Mutations in a nanobody modelled against a bacterial pyrophosphokinase

The target was 2-amino-4-hydroxy-6-hydroxymethyldihydropteridine pyrophosphokinase from unclassified Bacteroidota.

Target sequence: MKKYYLLLGSNIGNSINVINKCIEEIENNVGVILNRSSFYISEPWGFSSNNMFYNIAIEIASLLKPEDLLEYIKNIELANGRIKNETQWSDRIIDIDILFIDNMIINTPNLTVPHKLLHKRMFVLKPLSQIAGELIHPIFNQNINSLLKECDDKSNVKKLITPNI

Starting nanobody, numbered sequentially along the chain: DVQLQASGGGSVQAGGSLRLSCVASQNINDDNAMGWYRQVPGSQRERVALILGDELYYAGSVEGRFTISRDNAKNSIYLQMNNLKPEDSAVYYCRALIKGPYWGQGTQVTVSS

Co-folded model of the target and the binder:
């Protein structure tokens, strides 16, 4: 049994609905959801109000090996995202990143854990700190709250206030 | 193949108590994530309570009223539900992560005002 910390993101279409659908698939087929953050919103640079960036962090427990979990989430991305094709263009895009797997350090061509850029992105650190602020980064030997405080990313990332569920 | 047998549902008046039981067909241990979910028709399943080792997770709506526990010797988890409210009415499903993710068949809880 391993604890995985995942970041889900979407910026096209009904982002909250797509993300919630993917979380359901993870809980039904991959493992169990231990914690989830609020949604966090980053405003897109540009003209379209429909291109808000939505992110949520989840902590899951799973029996899958890291490689098998990576393959599963890639399949979820393909099933719920749209690759450009000639018949339909305006479909939802979903990204699912592995941030941490317990206290493991993995460096393979297909998988880097902890995620290489997590400490440099406010849209990662804010949702992650909500559910795992005391989690120790095994390379930097600092917790997530400390990394959040040191982060130089000036992006405006706001917590979405939603009804309790 | 793991089977989860949930029981202990029924009808009760608001303010009452029920205790749900879930028995696994295989041995369980503290590394097995296990819990209770509930579903009202037309809605998604909601996590009510989950146990993993000594870690306990509760939905905010049931915290302080419900208690999950585990008895590994009996391959069982339990949900003690106190001070039940009409909004707690649902089908309650046992969930376990043993050799993979498994669901029980569900047990109906009905709370009348």
């Amino acid at each position: 049994m391993k604890k995985y910390y995942l970041l889900l993101g979407s910026n096209i279409g009904n982002s909250i609905n797509v993300i919630n659908k993917c979380i359901e698939e993870i809980e039904n087929n991959v493992g169990v959801i231990l914690n989830r953050s609020s949604f966090y919103i980053s405003e897109p640079w540009g003209f379209s109000s429909n291109n808000m960036f939505y992110n949520i962090a989840i902590e899951i427990a799973s029996l899958l090996k890291p490689e098998d979990l990576l393959e599963y989430i890639k399949n979820i991305e393909l099933a719920n995202g749209r690759i450009k094709n000639e018949t339909q263009w305006s479909d939802r895009i979903i990204d699912i990143d592995i941030l941490f797997i317990d206290n493991m350090i993995i460096n393979t061509p297909n998988l880097t854990v902890p995620h290489k850029l997590l400490h440099k992105r406010m849209f990662v650190l804010k949702p992650l700190s909500q559910i795992a602020g005391e989690l120790i980064h095994p390379i930097f030997n600092q917790n997530i709250n400390s990394l959040l405080k040191e982060c130089d990313d000036k992006s405006n990332v706001k917590k979405l206030i939603t009804p309790n569920i | 193949d793991v089977q989860l047998q949930a029981s202990g549902g029924g009808s009760v008046q608001a303010g009452g108590s029920l205790r749900l039981s879930c028995v696994a067909s295989q041995n369980i241990n503290d590394d097995n994530a296990m819990g209770w979910y509930r579903q009202v028709p037309g809605s998604q399943r909601e996590r009510v309570a989950l146990i993993l080792g000594d870690e306990l997770y509760y939905a905010g709506s049931v915290e302080g009223r419900f208690t999950i526990s585990r008895d590994n010797a009996k391959n069982s988890i339990y949900l003690q539900m106190n001070n039940l409210k009409p909004e707690d009415s649902a089908v309650y499903y046992c969930r376990a992560l043993i050799k993979g993710p498994y669901w029980g068949q569900g047990t109906q809880v009905t709370v009348s005002s």

None of these nanobodies was made or assayed, and all structures and effects on binding are computed predictions.

The mutant E55K/K99T was predicted to be beneficial relative to the starting nanobody. In CDR2, E55 had formed a salt bridge with target K3, whereas K55 had no stable partner; position 99 in CDR3 only grazed target L63 before and after. Framework R47 exchanged a hydrogen bond to the target L34 backbone for a salt bridge with target E27, and binder P101 lost its packing against target N29. The new ion pair may have outweighed the losses, although the contacts gave no clear explanation. This mutant became the parent.

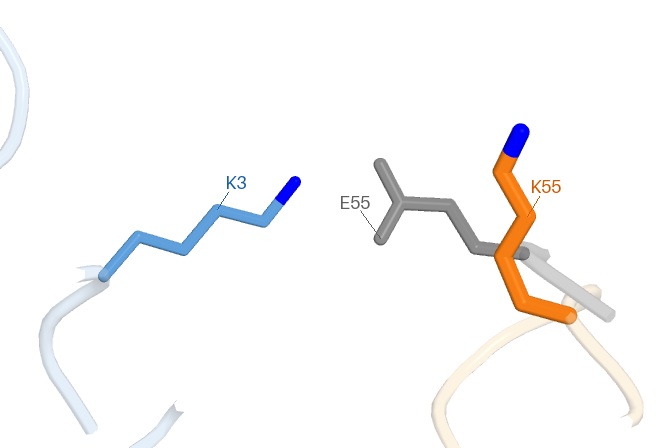
E55K beside target K3, with the old side chain in gray, the new one in orange and the target residue in blue. Only one of the repeated predictions is pictured each time, with dashes for its possible hydrogen bonds; some don't hold up in repeat predictions, and the text doesn't count them.

L52I/R95Y was expected to hurt, and the parent was retained. In CDR3, R95 had donated hydrogen bonds to the backbone of target E27, N28 and G31; tyrosine instead lay against target V32 and bonded to its backbone. In CDR2, I52 only brushed target L34, where leucine had been seated. Binder R47 lost its salt bridge, and new contacts from binder R45 and P101 around target E27 and N28 apparently did not compensate.

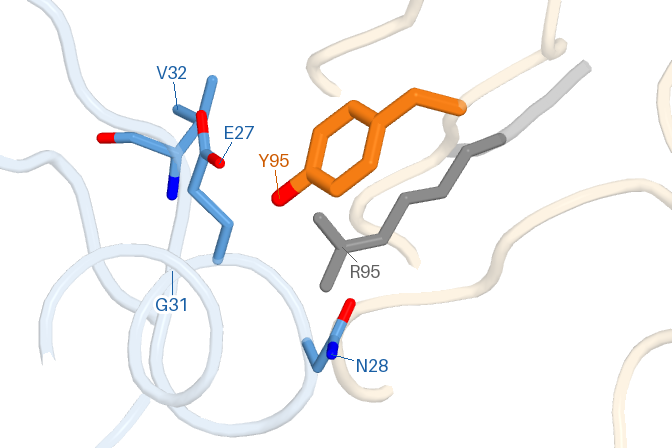
R95Y with target E27, N28, G31 and V32.

D31P/L52I was predicted to be strongly deleterious, and the complex could not be modelled reliably. In the parent, D31 of CDR1 had just reached target M1, while L52 had rested on target L34. Proline may have constrained CDR1, or the β-branched isoleucine may have fitted poorly, but their effects could not be separated.

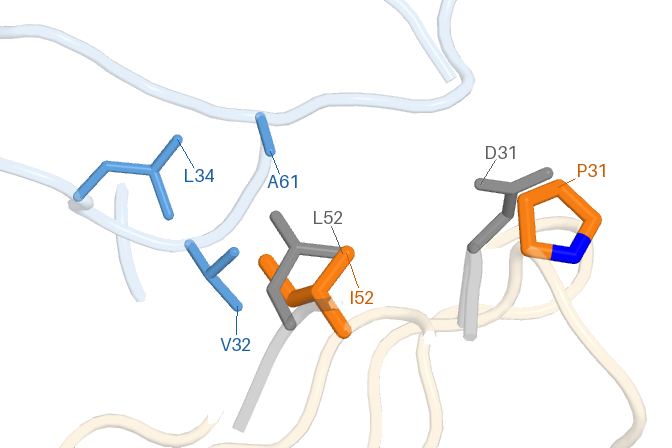
L52I and D31P with target V32, L34 and A61.

With L52F/G53E, both in CDR2, the modelled interface improved. Where leucine had met only target L34, F52 spread across target M1, K3, L34 and A61. E53 formed a salt bridge with target K3 from a position that had made no lasting contact. The broad ring plausibly covered more nonpolar surface while the neighbouring carboxylate complemented the lysine's charge. Both mutations were carried into the new parent.

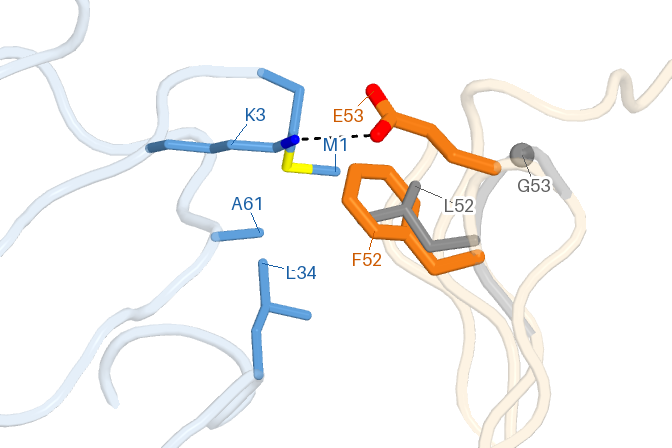
L52F and G53E with target M1, K3, L34 and A61.

R95T/T99G, in CDR3, was expected to hurt severely and yielded no dependable binding orientation. Threonine was probably too short to reach the backbone of target E27, N28 and G31 as arginine had. Binder T99 had been only marginally in contact with target L63, though glycine there could also have loosened the loop.

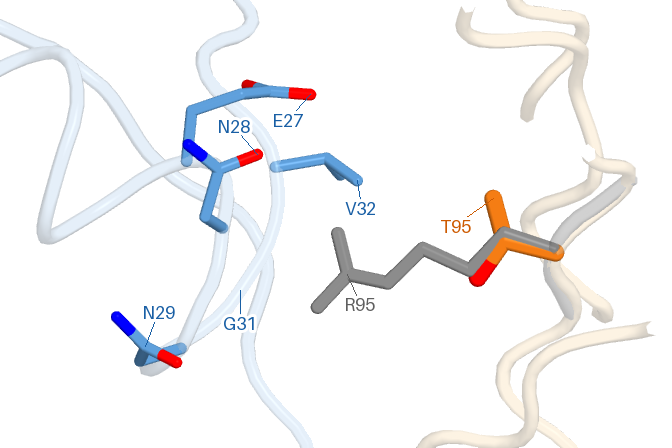
R95T, laid onto the parent's pose, with target E27, N28, N29, G31 and V32.

The modelled interface deteriorated sharply with F52L/L97I. Restoring leucine narrowed the contact at position 52 to target L34, and in CDR3, I97 kept target M1, V32 and L63 but lost G31. Binder E53 no longer paired with target K3, R95 released the target G31 backbone, and R47 lost its packing against target E27, although binder A33 gained target M1. The shapes of these hydrophobic side chains thus seemed to support the polar contacts around them.

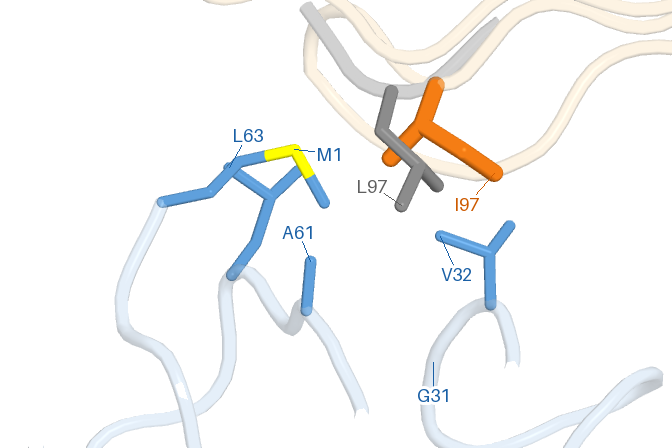
L97I with target M1, G31, V32, A61 and L63.

The CDR3 mutant R95Q/L97I/I98V was predicted to be highly deleterious, and its placement on the target was uncertain. Glutamine, although a hydrogen-bond donor, lacked the length and charge that arginine had brought to the target backbone. Isoleucine may also have disturbed the fit of position 97 against target M1, G31, V32 and L63, whereas binder I98 had had little contact to lose.

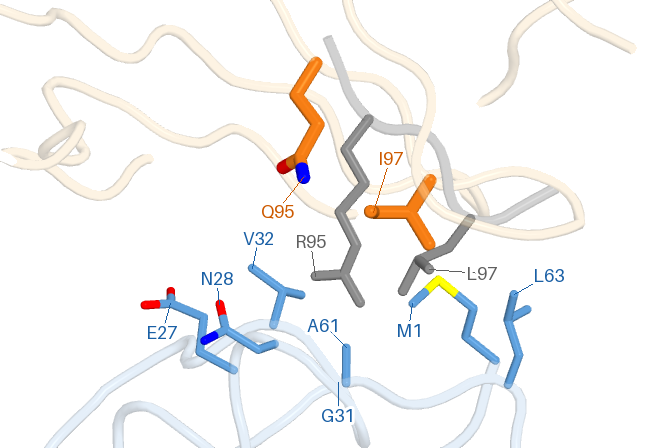
L97I and R95Q with target M1, E27, N28, G31, V32 and L63.

M34L/F52L/L97I was expected to hurt. Binder position 34, in CDR1, made no persistent target contact with either side chain. L52 retained only target L34, and I97 only target L63. The neighbouring losses seen with F52L/L97I recurred, and binder K55 now lay near the like charge of target K3. The predicted penalty was smaller with M34L included, which the contacts did not explain.

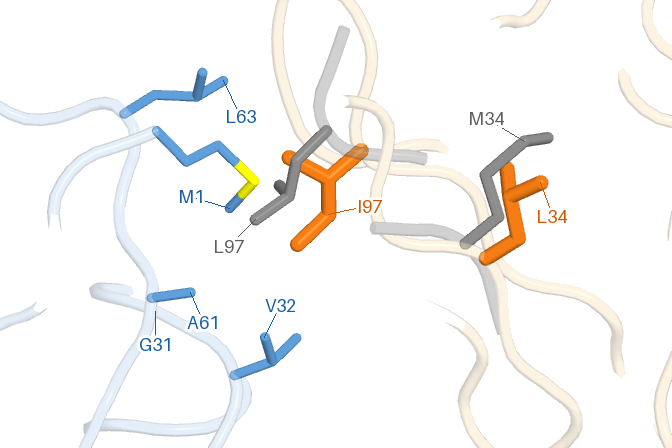
Binder L97I and M34L with target M1, G31, V32, A61 and L63.

E53S/R95A was predicted to be strongly deleterious, with no trustworthy model of the complex. It removed both the CDR2 carboxylate that had paired with target K3 and the CDR3 guanidinium that had bonded to the target backbone. The short, uncharged replacements were unlikely to take over either role.

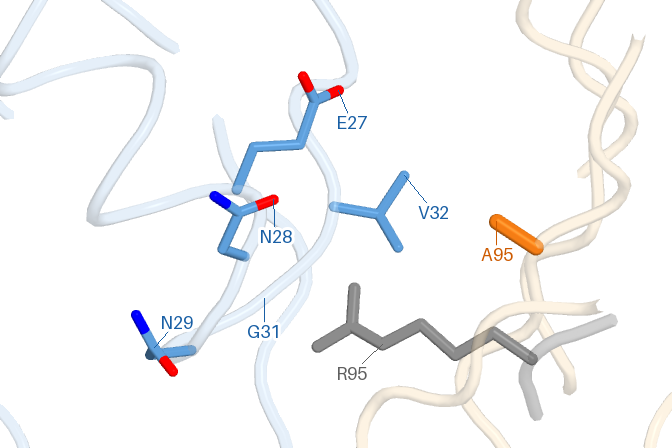
R95A with target E27, N28, N29, G31 and V32.

N32D/D54S/P101I was expected to help. In CDR3, P101 had merely skimmed target L63, whereas I101 settled against target N29 and V30. Binder positions 32 in CDR1 and 54 in CDR2 had no sustained target contact before or after. Added nonpolar burial by isoleucine was the most direct explanation, but indirect effects of the other mutations could not be excluded. All three passed into the new parent.

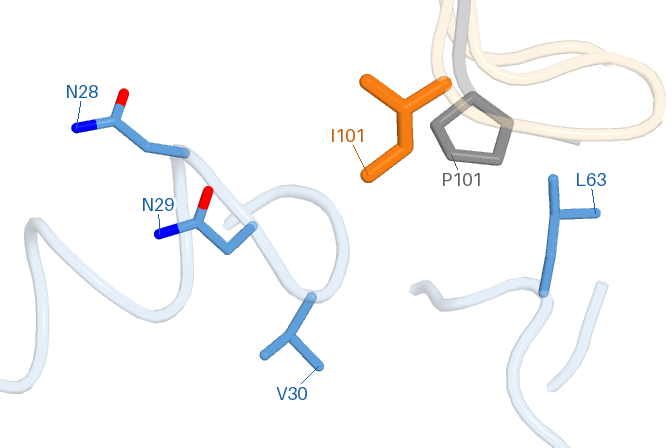
P101I with target N28, N29, V30 and L63.

L50D/T99N/G100Q was predicted to be highly deleterious and could not be positioned with confidence. L50 in CDR2 had lain against target V32, and placing a carboxylate on that nonpolar surface probably carried a desolvation cost. The CDR3 residues T99 and G100 had only grazed target L63, although replacing glycine might have altered the loop.

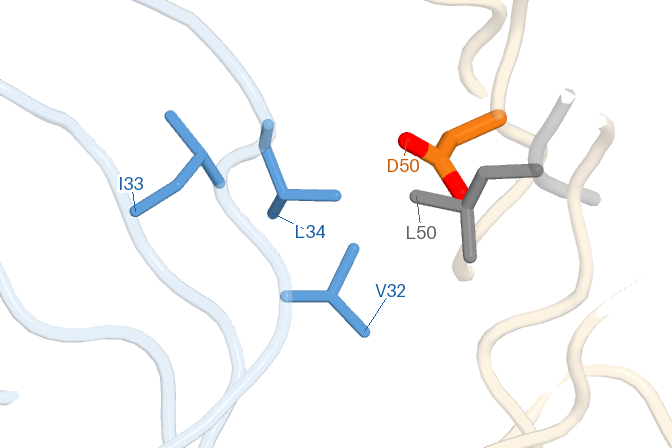
L50D with target V32, I33 and L34.

L50G/R95E was expected to hurt greatly, and no reliable complex emerged. In this parent, R95 formed a salt bridge with target E27 in addition to its backbone hydrogen bonds. Glutamate could not donate those bonds and would probably have repelled E27, while glycine at position 50 left no side chain to cover target V32.

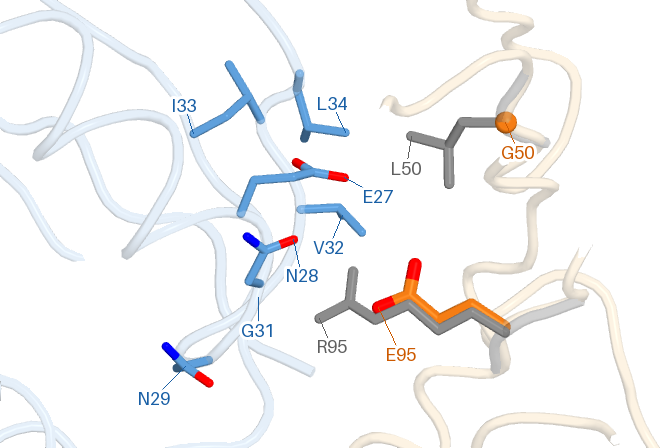
R95E and L50G, laid onto the parent's pose, with target E27, N28, G31, V32 and L34.

With D31F/I101M, the modelled interface deteriorated. F31 in CDR1 found no steady partner, and M101 met target N28 and N29 in place of N29 and V30. Binder A33 and L97 both lost target V32, and R95 lost its bond to target N28, while binder D32 and R45 gained contacts with target M1 and N28, respectively. Reduced coverage of the target's valines may have accounted for the decline.

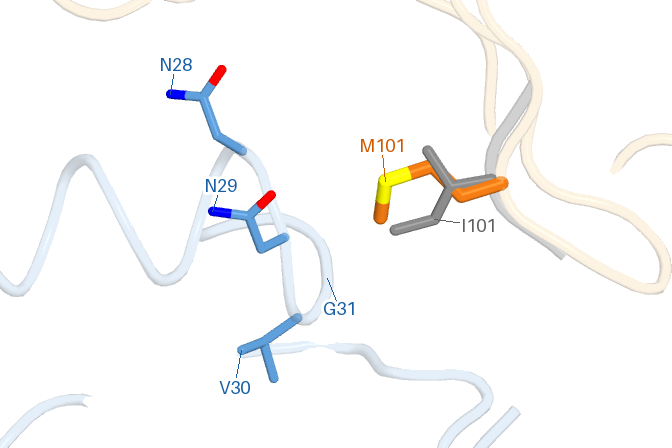
I101M with target N28, N29, V30 and G31.

F52E/L97A/G100L was predicted to be severely deleterious, leaving the binding mode unresolved. Between them, binder F52 and L97 had covered a largely nonpolar surface that included target M1, V32, L34, A61 and L63. Making one charged and truncating the other probably removed much of that cover, and leucine at position 100 may have strained CDR3.

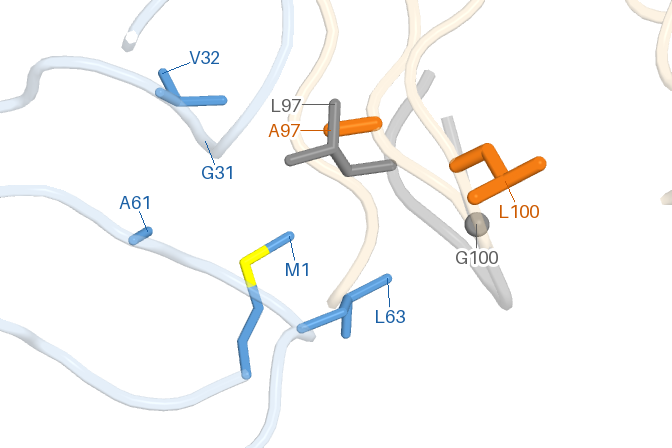
L97A and G100L with target M1, G31, V32, A61 and L63.

L50I/R95P caused the modelled interface to deteriorate greatly. I50 still rested on target V32, but P95, lacking any hydrogen-bond donor, held no stable contact, and the nanobody shifted. Framework R47 lost target E27 and I33, while framework Q44 reached target N20 and R45 formed salt bridges with target E24 and E27. These new ion pairs appeared to be a poor substitute for the original network.

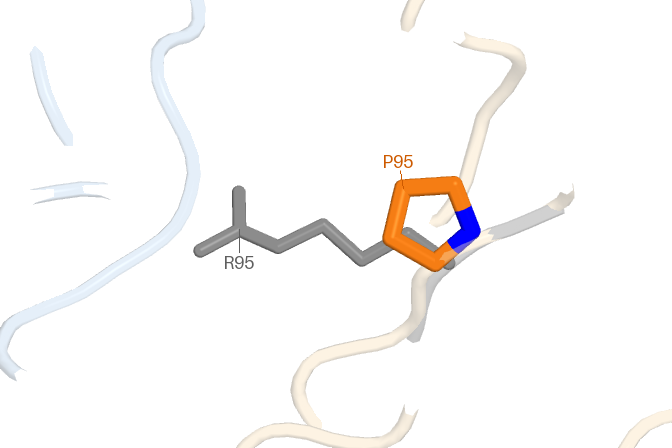
R95P, with the parent laid onto the mutant's pose and no target residue near enough to be drawn.

R95K/L97F was expected to hurt severely. Lysine kept the positive charge but bonded only to the backbone of target E27, giving up the salt bridge and the bonds to target N28 and G31. F97 retained target M1, G31 and V32 but lost L63, and binder F52 lost contact with target K3. This suggested that arginine's forked hydrogen-bonding group mattered beyond its charge, although the bulkier ring at 97 may have shared responsibility.

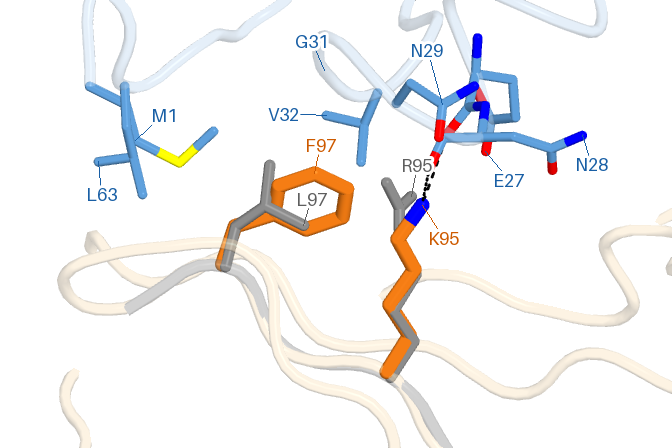
L97F and R95K with target M1, E27, N28, G31, V32 and L63.

E53P/I98V was predicted to be deleterious. Proline in CDR2 abolished the salt bridge with target K3, and the adjacent F52 also lost its contact with that lysine. Position 98 in CDR3 remained at the fringe of target L63, so disengagement from K3 was the likelier cause. The parent was retained.

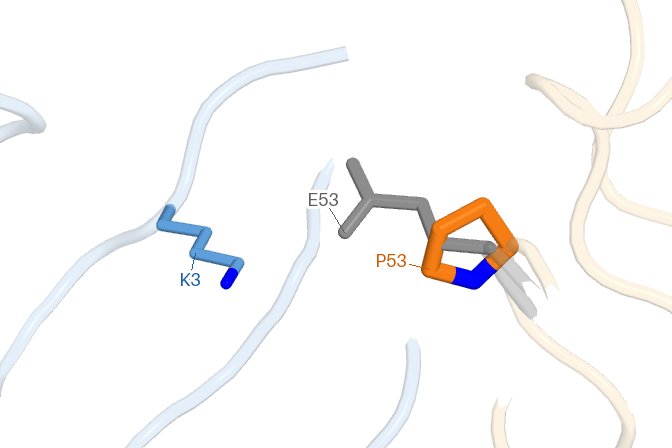
E53P with target K3.

The best design overall carried N32D/L52F/G53E/D54S/E55K/K99T/P101I. Its interface was modelled with confidence and was predicted to be far better than that of the starting nanobody.

Final sequence: DVQLQASGGGSVQAGGSLRLSCVASQNINDDDAMGWYRQVPGSQRERVALIFESKLYYAGSVEGRFTISRDNAKNSIYLQMNNLKPEDSAVYYCRALITGIYWGQGTQVTVSS

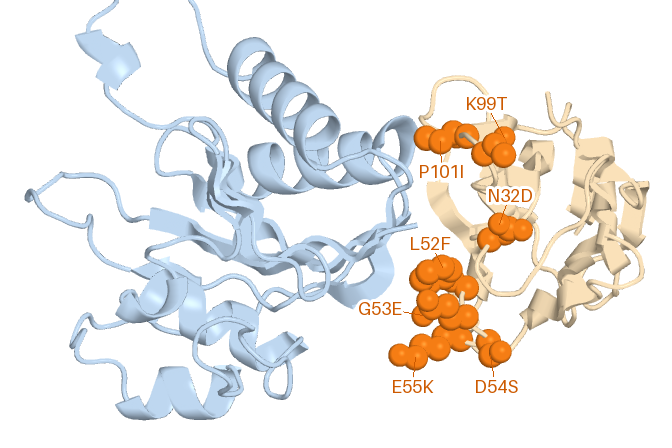
The whole final complex, with the target in pale blue, the nanobody in pale orange and side chains that differ from the start as orange spheres.

Taken together, the predictions favored arginine at binder position 95, bonded to the backbone of target E27, N28 and G31 and paired with the E27 side chain. Framework Y37 and R47 also engaged target E27, and R47 bonded to the target I33 backbone. Beside this polar group, the models favored well-fitted hydrophobic side chains: A33 and L50 on target V32, Y57 on target L34, an aromatic ring at 52 across target M1, K3, L34 and A61, leucine at 97 against target M1, G31, V32 and L63, and isoleucine at 101 on target N29 and V30. Glutamate at 53 supplied the countercharge for target K3.

The predictions disfavored every mutant that replaced R95, even with lysine, as well as those that put an acidic residue at binder position 50 or 52, truncated L50, changed the size or branching of L97, or removed E53. Because mutations were always made in combination, these preferences at individual positions remained inferences.